Scientist: The target is the nitrate reductase delta subunit from Sulfolobaceae.

Target sequence: MNLLEVIGDLLEYPREWIKRKETIMNLVSESLSPNKYLIFEFLKSVSNYKELDLEEIYVSTFDNSDYTTLYMTYYITGEEKSRAKTPKRGFLLAWLKSRTKVNSNELPDYLPLLLKYLSNTEDEEVKKLIQEPMKILSDRLKEKNSVFYPLVLAAYLELYGGEDRR

Starting nanobody, numbered sequentially along the chain: QVQLQESGGGLVQAGGSLRLSCTTSGFTSNFETHSWFRQAPGEEREFVGRIFTRSGLARYADSVKGRFTISRDNAKNTFYLQMNSLKTEDTAVYYCAARRRYVSSDYWGQGTQVTVSS

Structure prediction before any mutation:
């Protein structure tokens, strides 16, 4: 079982995973990764939530502001800030599309999509691209006391945690 | 660039029904929520209800639960507020609002007056 795929599911819009909540809990419980307890922290914090409650907090957290967006290229310097030295977002999106080759209605920098891609593919260039964006997102979710903070932290530690022991 | 226009307001007797419409234009394919709010004179704007476009689920203020229903017509980029069993307390200017994916602000209509007479 791969925790990145599970975290990707849980970071999708709630309608996409809520009916599979029990299956997801069982899959997480079988993991040997210590990061599974961060996923349980999320699941416990929303255990009494109905789907509408989850949809409300999802929209208010991820679609209400660019500050905590699930679209990773927004955390990389935008065209207005560093036009001459920073790749345009459009170029990064096209590059991600060509590498992942995932047929989806979502933009190719959507974190759930990237986590599911990385769950099955050793792609160091995509990992490098999203490392700082994921750290920024994690820090901002922590600052806001978001229920989603443990999920993003868990994904970060699964991808980069061997680098952070020091 | 995104524009919302309410219609369907007017005068109605208590116990009656009225259906408000909100037509959207512009980049309507990426809306996350459609909401209704109302404001009576001298009062703060009050939440009435919200529909989440991806699930079709709706949430309502306690004061209107069971009487008001939000629905959508995707083909016409229009969503509705069906108001039944109207009370004089429902008298207000009704506003529709929408929130797009990827954007941090709500879009608002200009409002339509609903007046419920006893």
């Amino acid at each position: 079982m791969n925790l990145l795929e599970v975290i990707g599911d849980l970071l999708e819009y709630p309608r996409e995973w809520i009916k599979r909540k029990e299956t997801i809990m069982n899959l997480v419980s079988e993991s040997l990764s210590p990061n599974k307890y961060l996923i349980f922290e999320f699941l416990k914090s929303v255990s009494n939530y109905k789907e509408l409650d989850l949809e409300e907090i999802y929209v208010s957290t991820f679609d209400n502001s660019d500050y905590t967006t699930l679209y990773m290229t927004y955390y990389i310097t935008g065209e207005e800030k560093s036009r001459a030295k920073t790749p345009k977002r459009g170029f990064l999106l096209a590059w991600l599309k060509s590498r992942t080759k995932v047929n989806s209605n979502e933009l190719p920098d959507y974190l759930p999509l990237l986590l599911k891609y990385l769950s099955n593919t050793e792609d160091e260039e995509v990992k490098k691209l999203i490392q700082e964006p994921m750290k920024i997102l994690s820090d901002r979710l922590k600052e806001k006391n978001s229920v989603f903070y443990p999920l993003v932290l868990a994904a970060y530690l699964e991808l980069y945690g061997g680098e952070d022991r020091r | 660039q995104v524009q919302l226009q309410e219609s369907g307001g007017g005068l109605v007797q208590a116990g009656g029904s009225l259906r408000l419409s909100c037509t959207t234009s512009g980049f309507t394919s990426n809306f996350e929520t459609h909401s209704w709010f109302r404001q009576a004179p001298g009062e703060e704007r009050e939440f009435v209800g919200r529909i989440f476009t991806r699930s079709g689920l709706a949430r309502y203020a306690d004061s209107v639960k069971g009487r008001f229903t939000i629905s959508r017509d995707n083909a016409k980029n229009t969503f509705y507020l069906q108001m039944n069993s109207l009370k004089t307390e429902d008298t207000a200017v009704y506003y529709c609002a929408a929130r797009r994916r990827y954007v941090s602000s709500d879009y608002w209509g200009q409002g339509t007056q609903v007046t419920v007479s006893s």

Colleague: All the structures and binding effects here come from computation rather than measurement.

Scientist: What does p.Arg99Tyr/p.Arg101Gln/p.Ser104Gly do in the binder's CDR3?

Colleague: Computed binding goes down sharply. In the starting design, Arg99 hydrogen-bonds to target Asn64, Arg101 hydrogen-bonds to target Tyr71 and forms a salt bridge with Glu106, and Ser104 rests against target Ser65. The variant has no reliable placement on the target. Losing positive charge near an acidic surface may matter, but the changes cannot be judged separately.

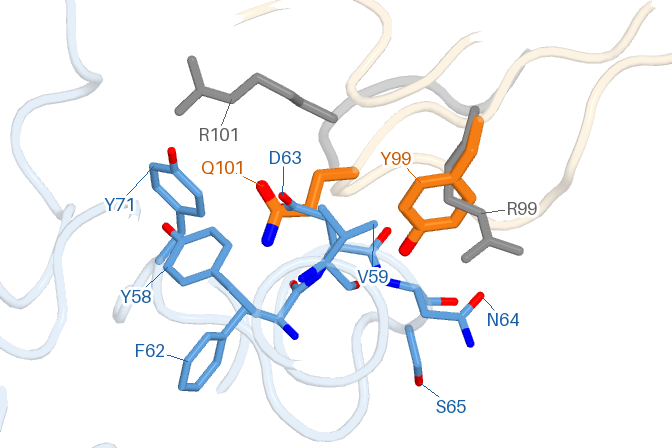
The p.Arg101Gln and p.Arg99Tyr changes are overlaid on the starting pose, with old side chains gray, new ones orange, and target residues including Asp63, Asn64 and Tyr71 blue. Dashes in these pictures mark polar contacts in a single prediction; a bond that most other predictions lack is treated as absent in the text.

Scientist: How does p.Ser55Met in CDR2 fare?

Colleague: It is far inferior by the score. Ser55 lies against target Arg15, with a backbone hydrogen bond between them, and also hydrogen-bonds to target Glu55. Methionine's contacts are uncertain, but a longer side chain without a hydroxyl probably suits this polar spot poorly.

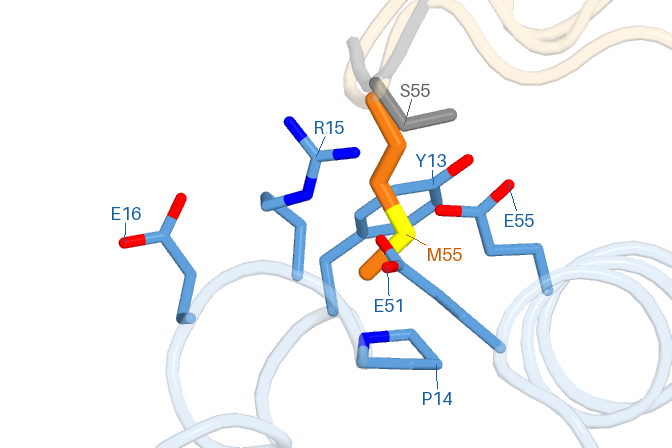
The p.Ser55Met change is overlaid on the starting pose near target Arg15 and Glu55.

Scientist: What about p.Glu32Leu/p.Arg54Phe/p.Tyr102His, spanning all three CDRs?

Colleague: Computed binding goes far down. Glu32 sits against target Val59 and Asp63, Arg54 contacts target Tyr13 and pairs with Asp63, and Tyr102 hydrogen-bonds to target Tyr71 and touches Leu107. The variant gives no dependable complex. Removing Arg54's salt bridge is a possible cause, though this trial does not isolate it.

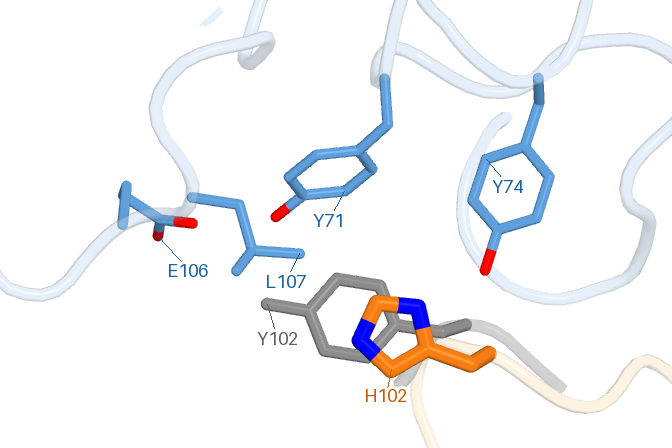
The p.Tyr102His change is overlaid on the starting pose near target Tyr71, Tyr74 and Leu107.

Scientist: And p.Arg101Lys alone, in CDR3?

Colleague: By the score, it is much inferior. Lysine keeps the charge, but its placement is unresolved. Arginine's broad guanidinium group may be better able to reach target Tyr71 and Glu106 together than lysine's single amine.

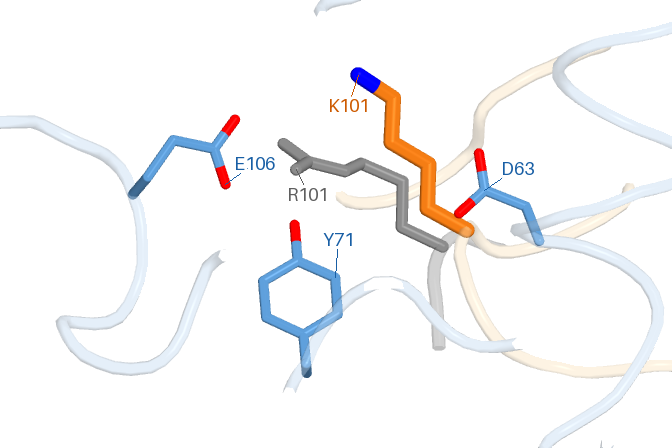
The p.Arg101Lys change is overlaid on the starting pose beside target Asp63, Tyr71 and Glu106.

Scientist: What happens with p.Leu57Ile in CDR2?

Colleague: Computed binding goes down steeply. Leu57 nestles against target Glu51 and Leu52. Isoleucine is similarly hydrophobic but branches nearer the backbone, so shape may matter. With no trustworthy structure for the variant, the contacts do not explain so large a drop.

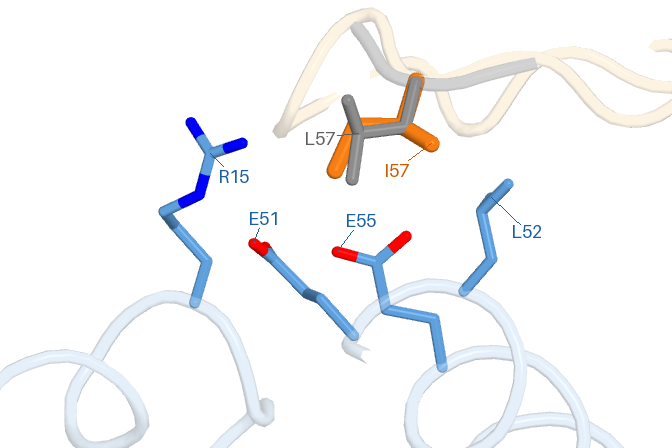
The p.Leu57Ile change is overlaid on the starting pose beside target Glu51 and Leu52.

Scientist: Staying in CDR2, how does p.Arg54Met/p.Arg59Phe compare?

Colleague: The pair is far inferior by the score. Arg54 forms a salt bridge with target Asp63, while Arg59 bridges to target Asp53 and Glu56 and leans on Leu52. The new contacts cannot be assigned, but neither replacement can pair with a carboxylate, which plausibly hurts on this acidic helical face.

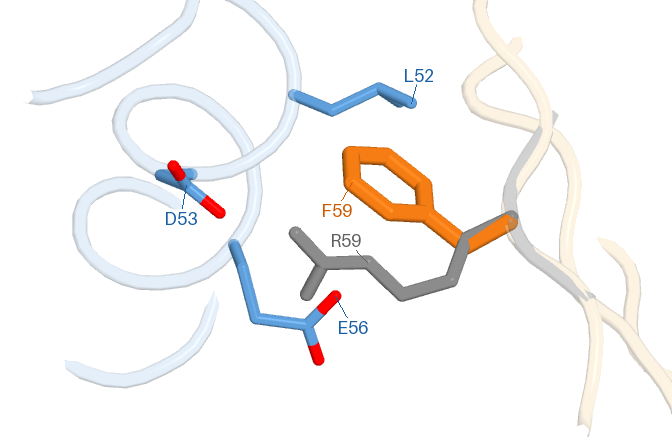
The p.Arg59Phe change is overlaid on the starting pose near target Leu52, Asp53 and Glu56.

Scientist: What comes of p.Glu32Lys/p.Ala58Trp/p.Ser104Arg, one change in each CDR?

Colleague: Computed binding goes down by a wide margin, and the variant's position is uncertain. Lysine at 32 should remove the repulsion with target Asp63. However, Ala58 only grazes target Leu52 and Ser104 sits against target Ser65, and both become much bulkier. Crowding is possible, but no single change can be blamed.

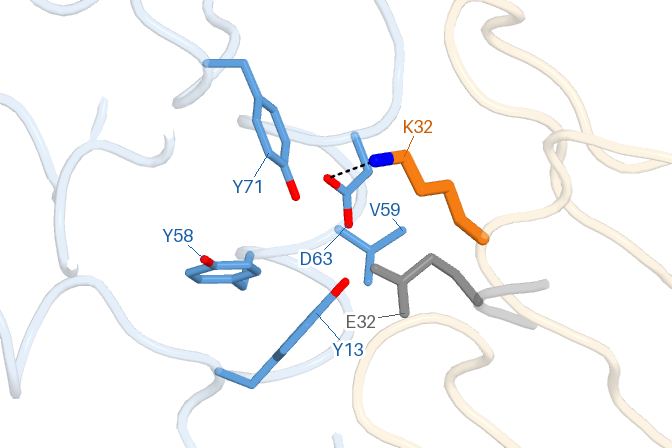
The p.Glu32Lys change is shown with target Tyr13, Val59 and Asp63.

Scientist: And p.Leu57Asn/p.Arg59Val in CDR2?

Colleague: That variant is greatly inferior by the score and has no credible docked arrangement. Asparagine offers less hydrophobic surface than leucine to target Leu52, and valine cannot reproduce Arg59's salt bridges to target Asp53 and Glu56. Either loss could contribute.

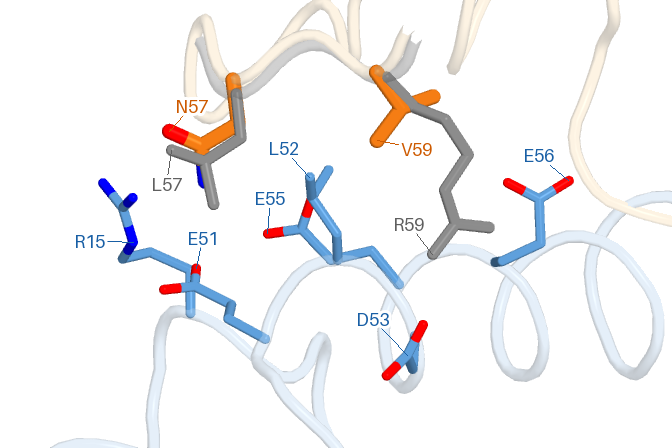
The p.Leu57Asn/p.Arg59Val changes are overlaid on the starting pose near target Glu51, Leu52, Asp53 and Glu56.

Scientist: What does p.Leu57Arg give?

Colleague: It sends computed binding far down, so the starting design remains the parent sequence. Arginine might seem suited to target Glu51 and Glu55, but target Arg15 is also close. Repulsion or the loss of leucine's fit against target Leu52 could be responsible, though the modelled complex is too uncertain to tell.

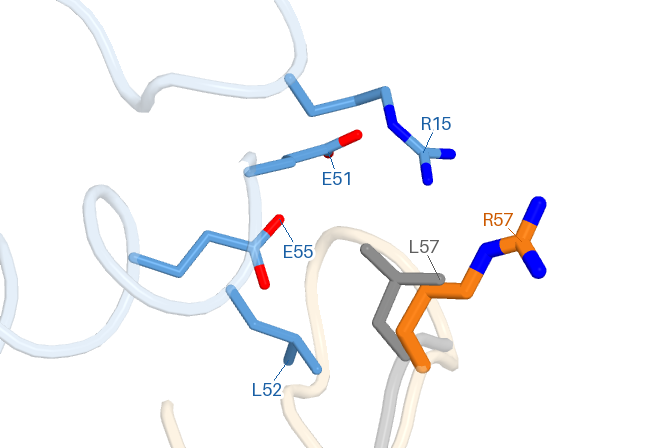
The p.Leu57Arg change is overlaid on the starting pose among target Arg15, Glu51, Leu52 and Glu55.

Scientist: How about p.Glu32Val/p.Leu57Gln, in CDR1 and CDR2?

Colleague: Computed binding goes up sharply, and this becomes the parent sequence. Glu32 holds a negative charge close to target Asp63, whereas Val32 touches that residue without the repulsion. Gln57 keeps leucine's contact with target Leu52, lies against Arg15, and hydrogen-bonds to Arg15, Glu51 and Glu55, its neutral amide being both donor and acceptor. Either change could account for the gain.

CDR3 shifts too. Arg101 trades its salt bridge with target Glu106 for one with Asp63, and Tyr102 packs against target Asp63 and Ser65 instead of Tyr71.

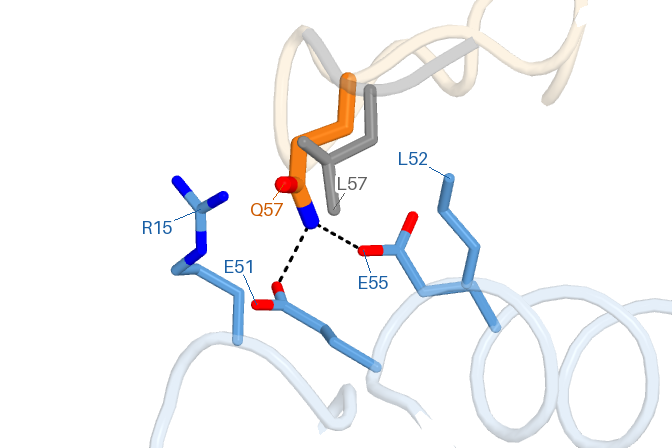
The p.Leu57Gln change is shown with target Arg15, Glu51, Leu52 and Glu55.

Scientist: On that parent sequence, what does p.Tyr102His do in CDR3?

Colleague: It is superior by the score and is carried forward. Tyr102 has a backbone-to-backbone hydrogen bond with target Asp63, contacts Asp63, Ser65, Asp66, Thr69 and Tyr74, and hydrogen-bonds to Thr69. His102 retains all this, adding packing against target Tyr71 and a hydrogen bond to Tyr74. Its smaller, nitrogen-bearing ring seems to fit this polar site better. The same change appears in the earlier, much inferior triple variant, so a combination's result need not apply to each member.

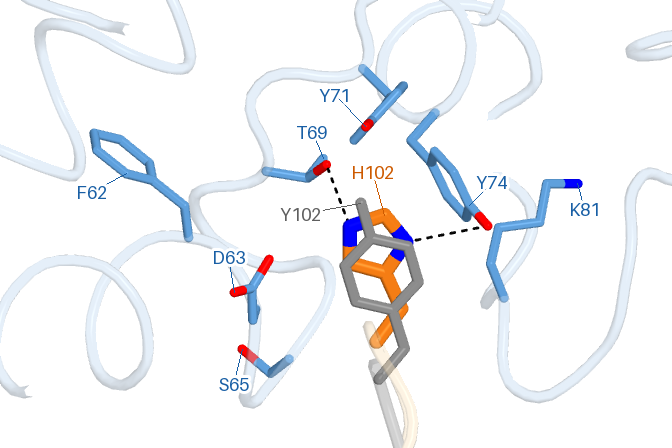
The p.Tyr102His change is shown with target Asp63, Ser65, Thr69, Tyr71 and Tyr74.

Scientist: What follows from p.Phe52Lys/p.Gln57Tyr/p.His102Thr, across CDR2 and CDR3?

Colleague: Computed binding goes down heavily. In the parent sequence, Phe52 covers target Leu52, Glu55, Glu56 and Val59, while Gln57 now hydrogen-bonds to target Glu51 and touches Leu52. No reliable geometry emerges for the variant. It loses both Phe52's ring and the His102 ring that reaches target Tyr71 and Tyr74, and adds bulk at 57, any of which might be costly.

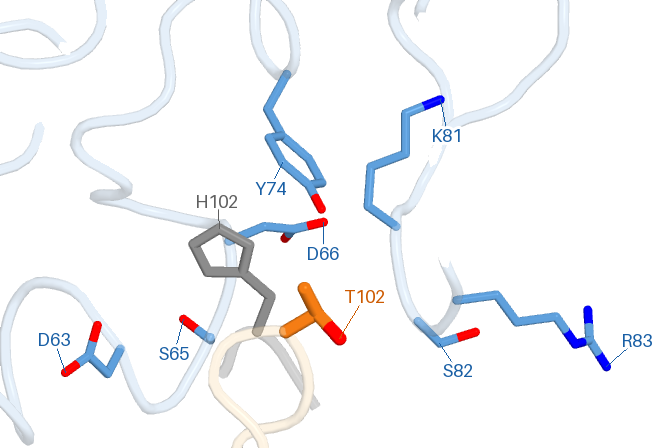
The p.His102Thr change is overlaid on the parent pose near target Asp63, Ser65, Asp66 and Tyr74.

Scientist: And p.Phe52His/p.Arg54Tyr in CDR2?

Colleague: By the score, this is far inferior, with its contacts left undetermined. Histidine is smaller and more polar than phenylalanine, so it may cover target Leu52 and Val59 less well. Tyrosine at 54 could conceivably still meet target Tyr13, but it lacks the charge for arginine's salt bridge to Asp63.

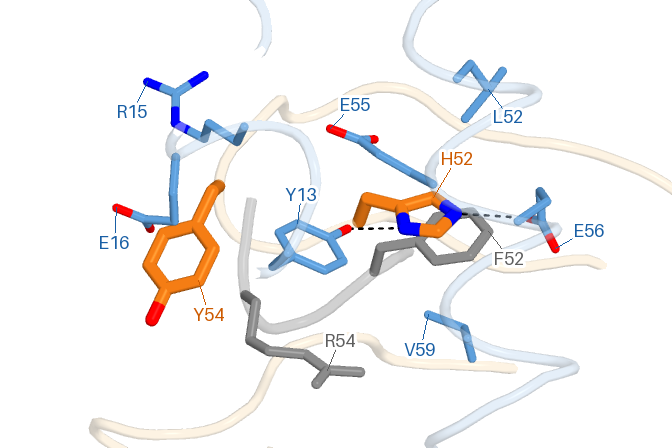
The p.Phe52His/p.Arg54Tyr changes are shown with target Tyr13, Leu52, Glu55, Glu56 and Val59.

Scientist: Where does p.Arg50Gln/p.Ser55Asp, also in CDR2, rank?

Colleague: Computed binding goes down a long way. Glutamine removes the charge behind Arg50's salt bridge to target Glu56, and aspartate puts a negative charge where Ser55 hydrogen-bonds to target Glu55. The variant cannot be placed with confidence, but repulsion from that glutamate may outweigh any attraction to target Arg15.

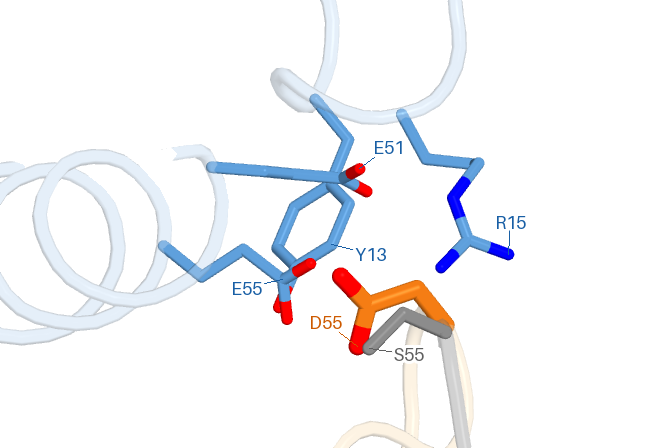
The p.Ser55Asp change is overlaid on the parent pose near target Arg15, Glu51 and Glu55.

Scientist: What about p.Arg54Lys by itself?

Colleague: It is much inferior by the score, with no settled binding arrangement. Arg54 lies against target Tyr13 while pairing with Asp63. Since lysine preserves the charge, I infer that arginine's reach and flat guanidinium group matter too. That also fits the combinations with phenylalanine, methionine or tyrosine here.

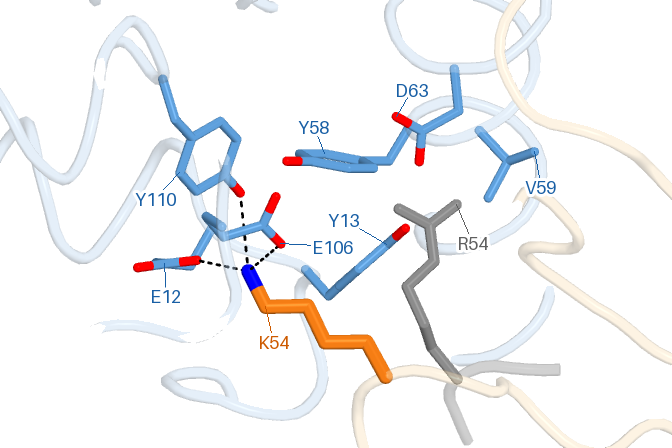
The p.Arg54Lys change is shown with target Tyr13, Asp63 and Glu106.

Scientist: How does p.Thr33Tyr/p.Gln57Leu/p.Val103Glu do, with a change in each CDR?

Colleague: Computed binding goes up, and all three changes enter the parent sequence. Thr33 only brushes target Val59, whereas the larger Tyr33 packs against it. Returning to Leu57 exchanges the hydrogen bond to target Glu51 for packing and keeps the Leu52 contact. Glu103, like valine, only skims target Asp63 and Asn64, and now also Ser65.

Elsewhere, Val32 gains contact with target Val59, Arg54 switches from target Asp63 to salt bridges with Glu16 and Glu106, and Arg50 loses its bridge to target Glu56. Better coverage of Val59 may help, but no change is isolated.

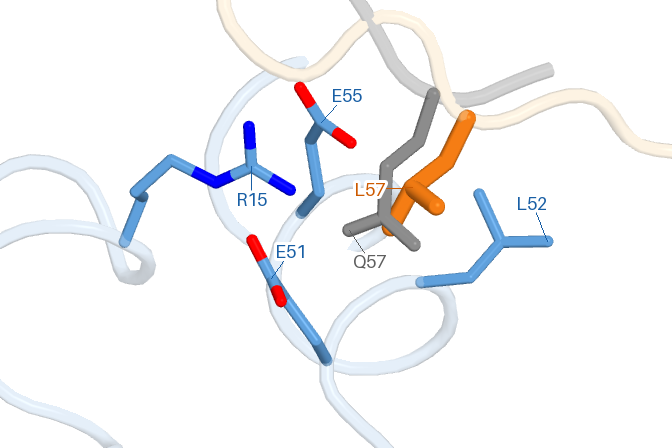
The p.Gln57Leu change is shown with target Arg15, Glu51, Leu52 and Glu55.

Scientist: And p.Leu57Tyr in CDR2?

Colleague: Computed binding goes down markedly, so leucine stays. Leu57 fits against target Glu51 and Leu52. Tyrosine's rigid ring may be too large there, although the prediction offers no dependable view of it.

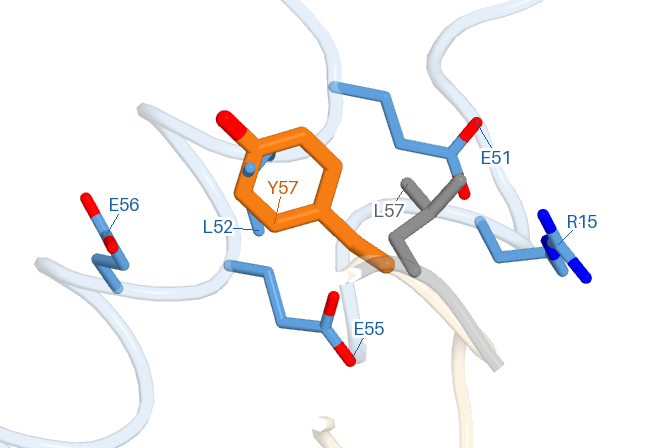
The p.Leu57Tyr change is overlaid on the parent pose near target Arg15, Glu51, Leu52 and Glu55.

Scientist: Which design ranks highest overall?

Colleague: The one carrying p.Glu32Val/p.Thr33Tyr/p.Tyr102His/p.Val103Glu. It is far superior to the start by the score, and its interface is predicted with confidence.

Its sequence is: QVQLQESGGGLVQAGGSLRLSCTTSGFTSNFVYHSWFRQAPGEEREFVGRIFTRSGLARYADSVKGRFTISRDNAKNTFYLQMNSLKTEDTAVYYCAARRRHESSDYWGQGTQVTVSS

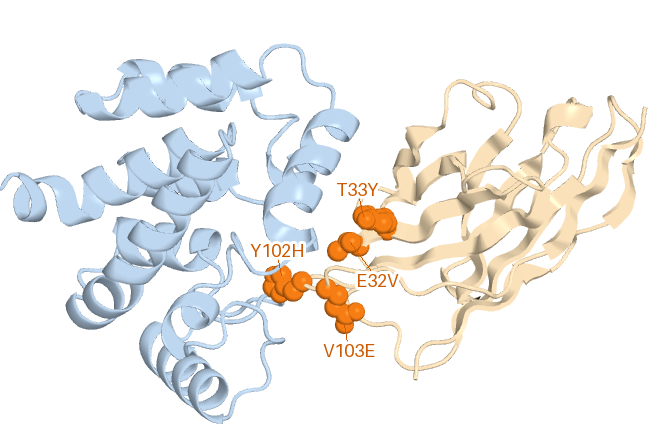
The whole final complex is shown with the target pale blue, the binder pale orange, and side chains that differ from the start as orange spheres.

Scientist: What does this target want from a binder?

Colleague: The predictions favor arginines facing its acidic surface: binder Arg54 toward target Glu16 and Glu106, Arg59 toward target Asp53 and Glu56, and Arg101 against target Asp63 and Tyr71. They favor hydrophobic or aromatic cover over target Leu52 and Val59, supplied by binder Val32, Tyr33, Phe52 and Leu57, with glutamine also workable at 57. For hydrogen bonds, they favor a small Ser55 beside target Arg15 and Glu55, and His102 reaching target Thr69 and Tyr74, while binder Arg99 holds the backbone of target Asn64.

The single changes argue against lysine at binder 54 or 101, methionine at 55, and isoleucine, arginine or tyrosine at 57. Less directly, the combinations suggest keeping Phe52 and Arg59 and avoiding negative charge at 32 and 55, where it would face the target's own carboxylates.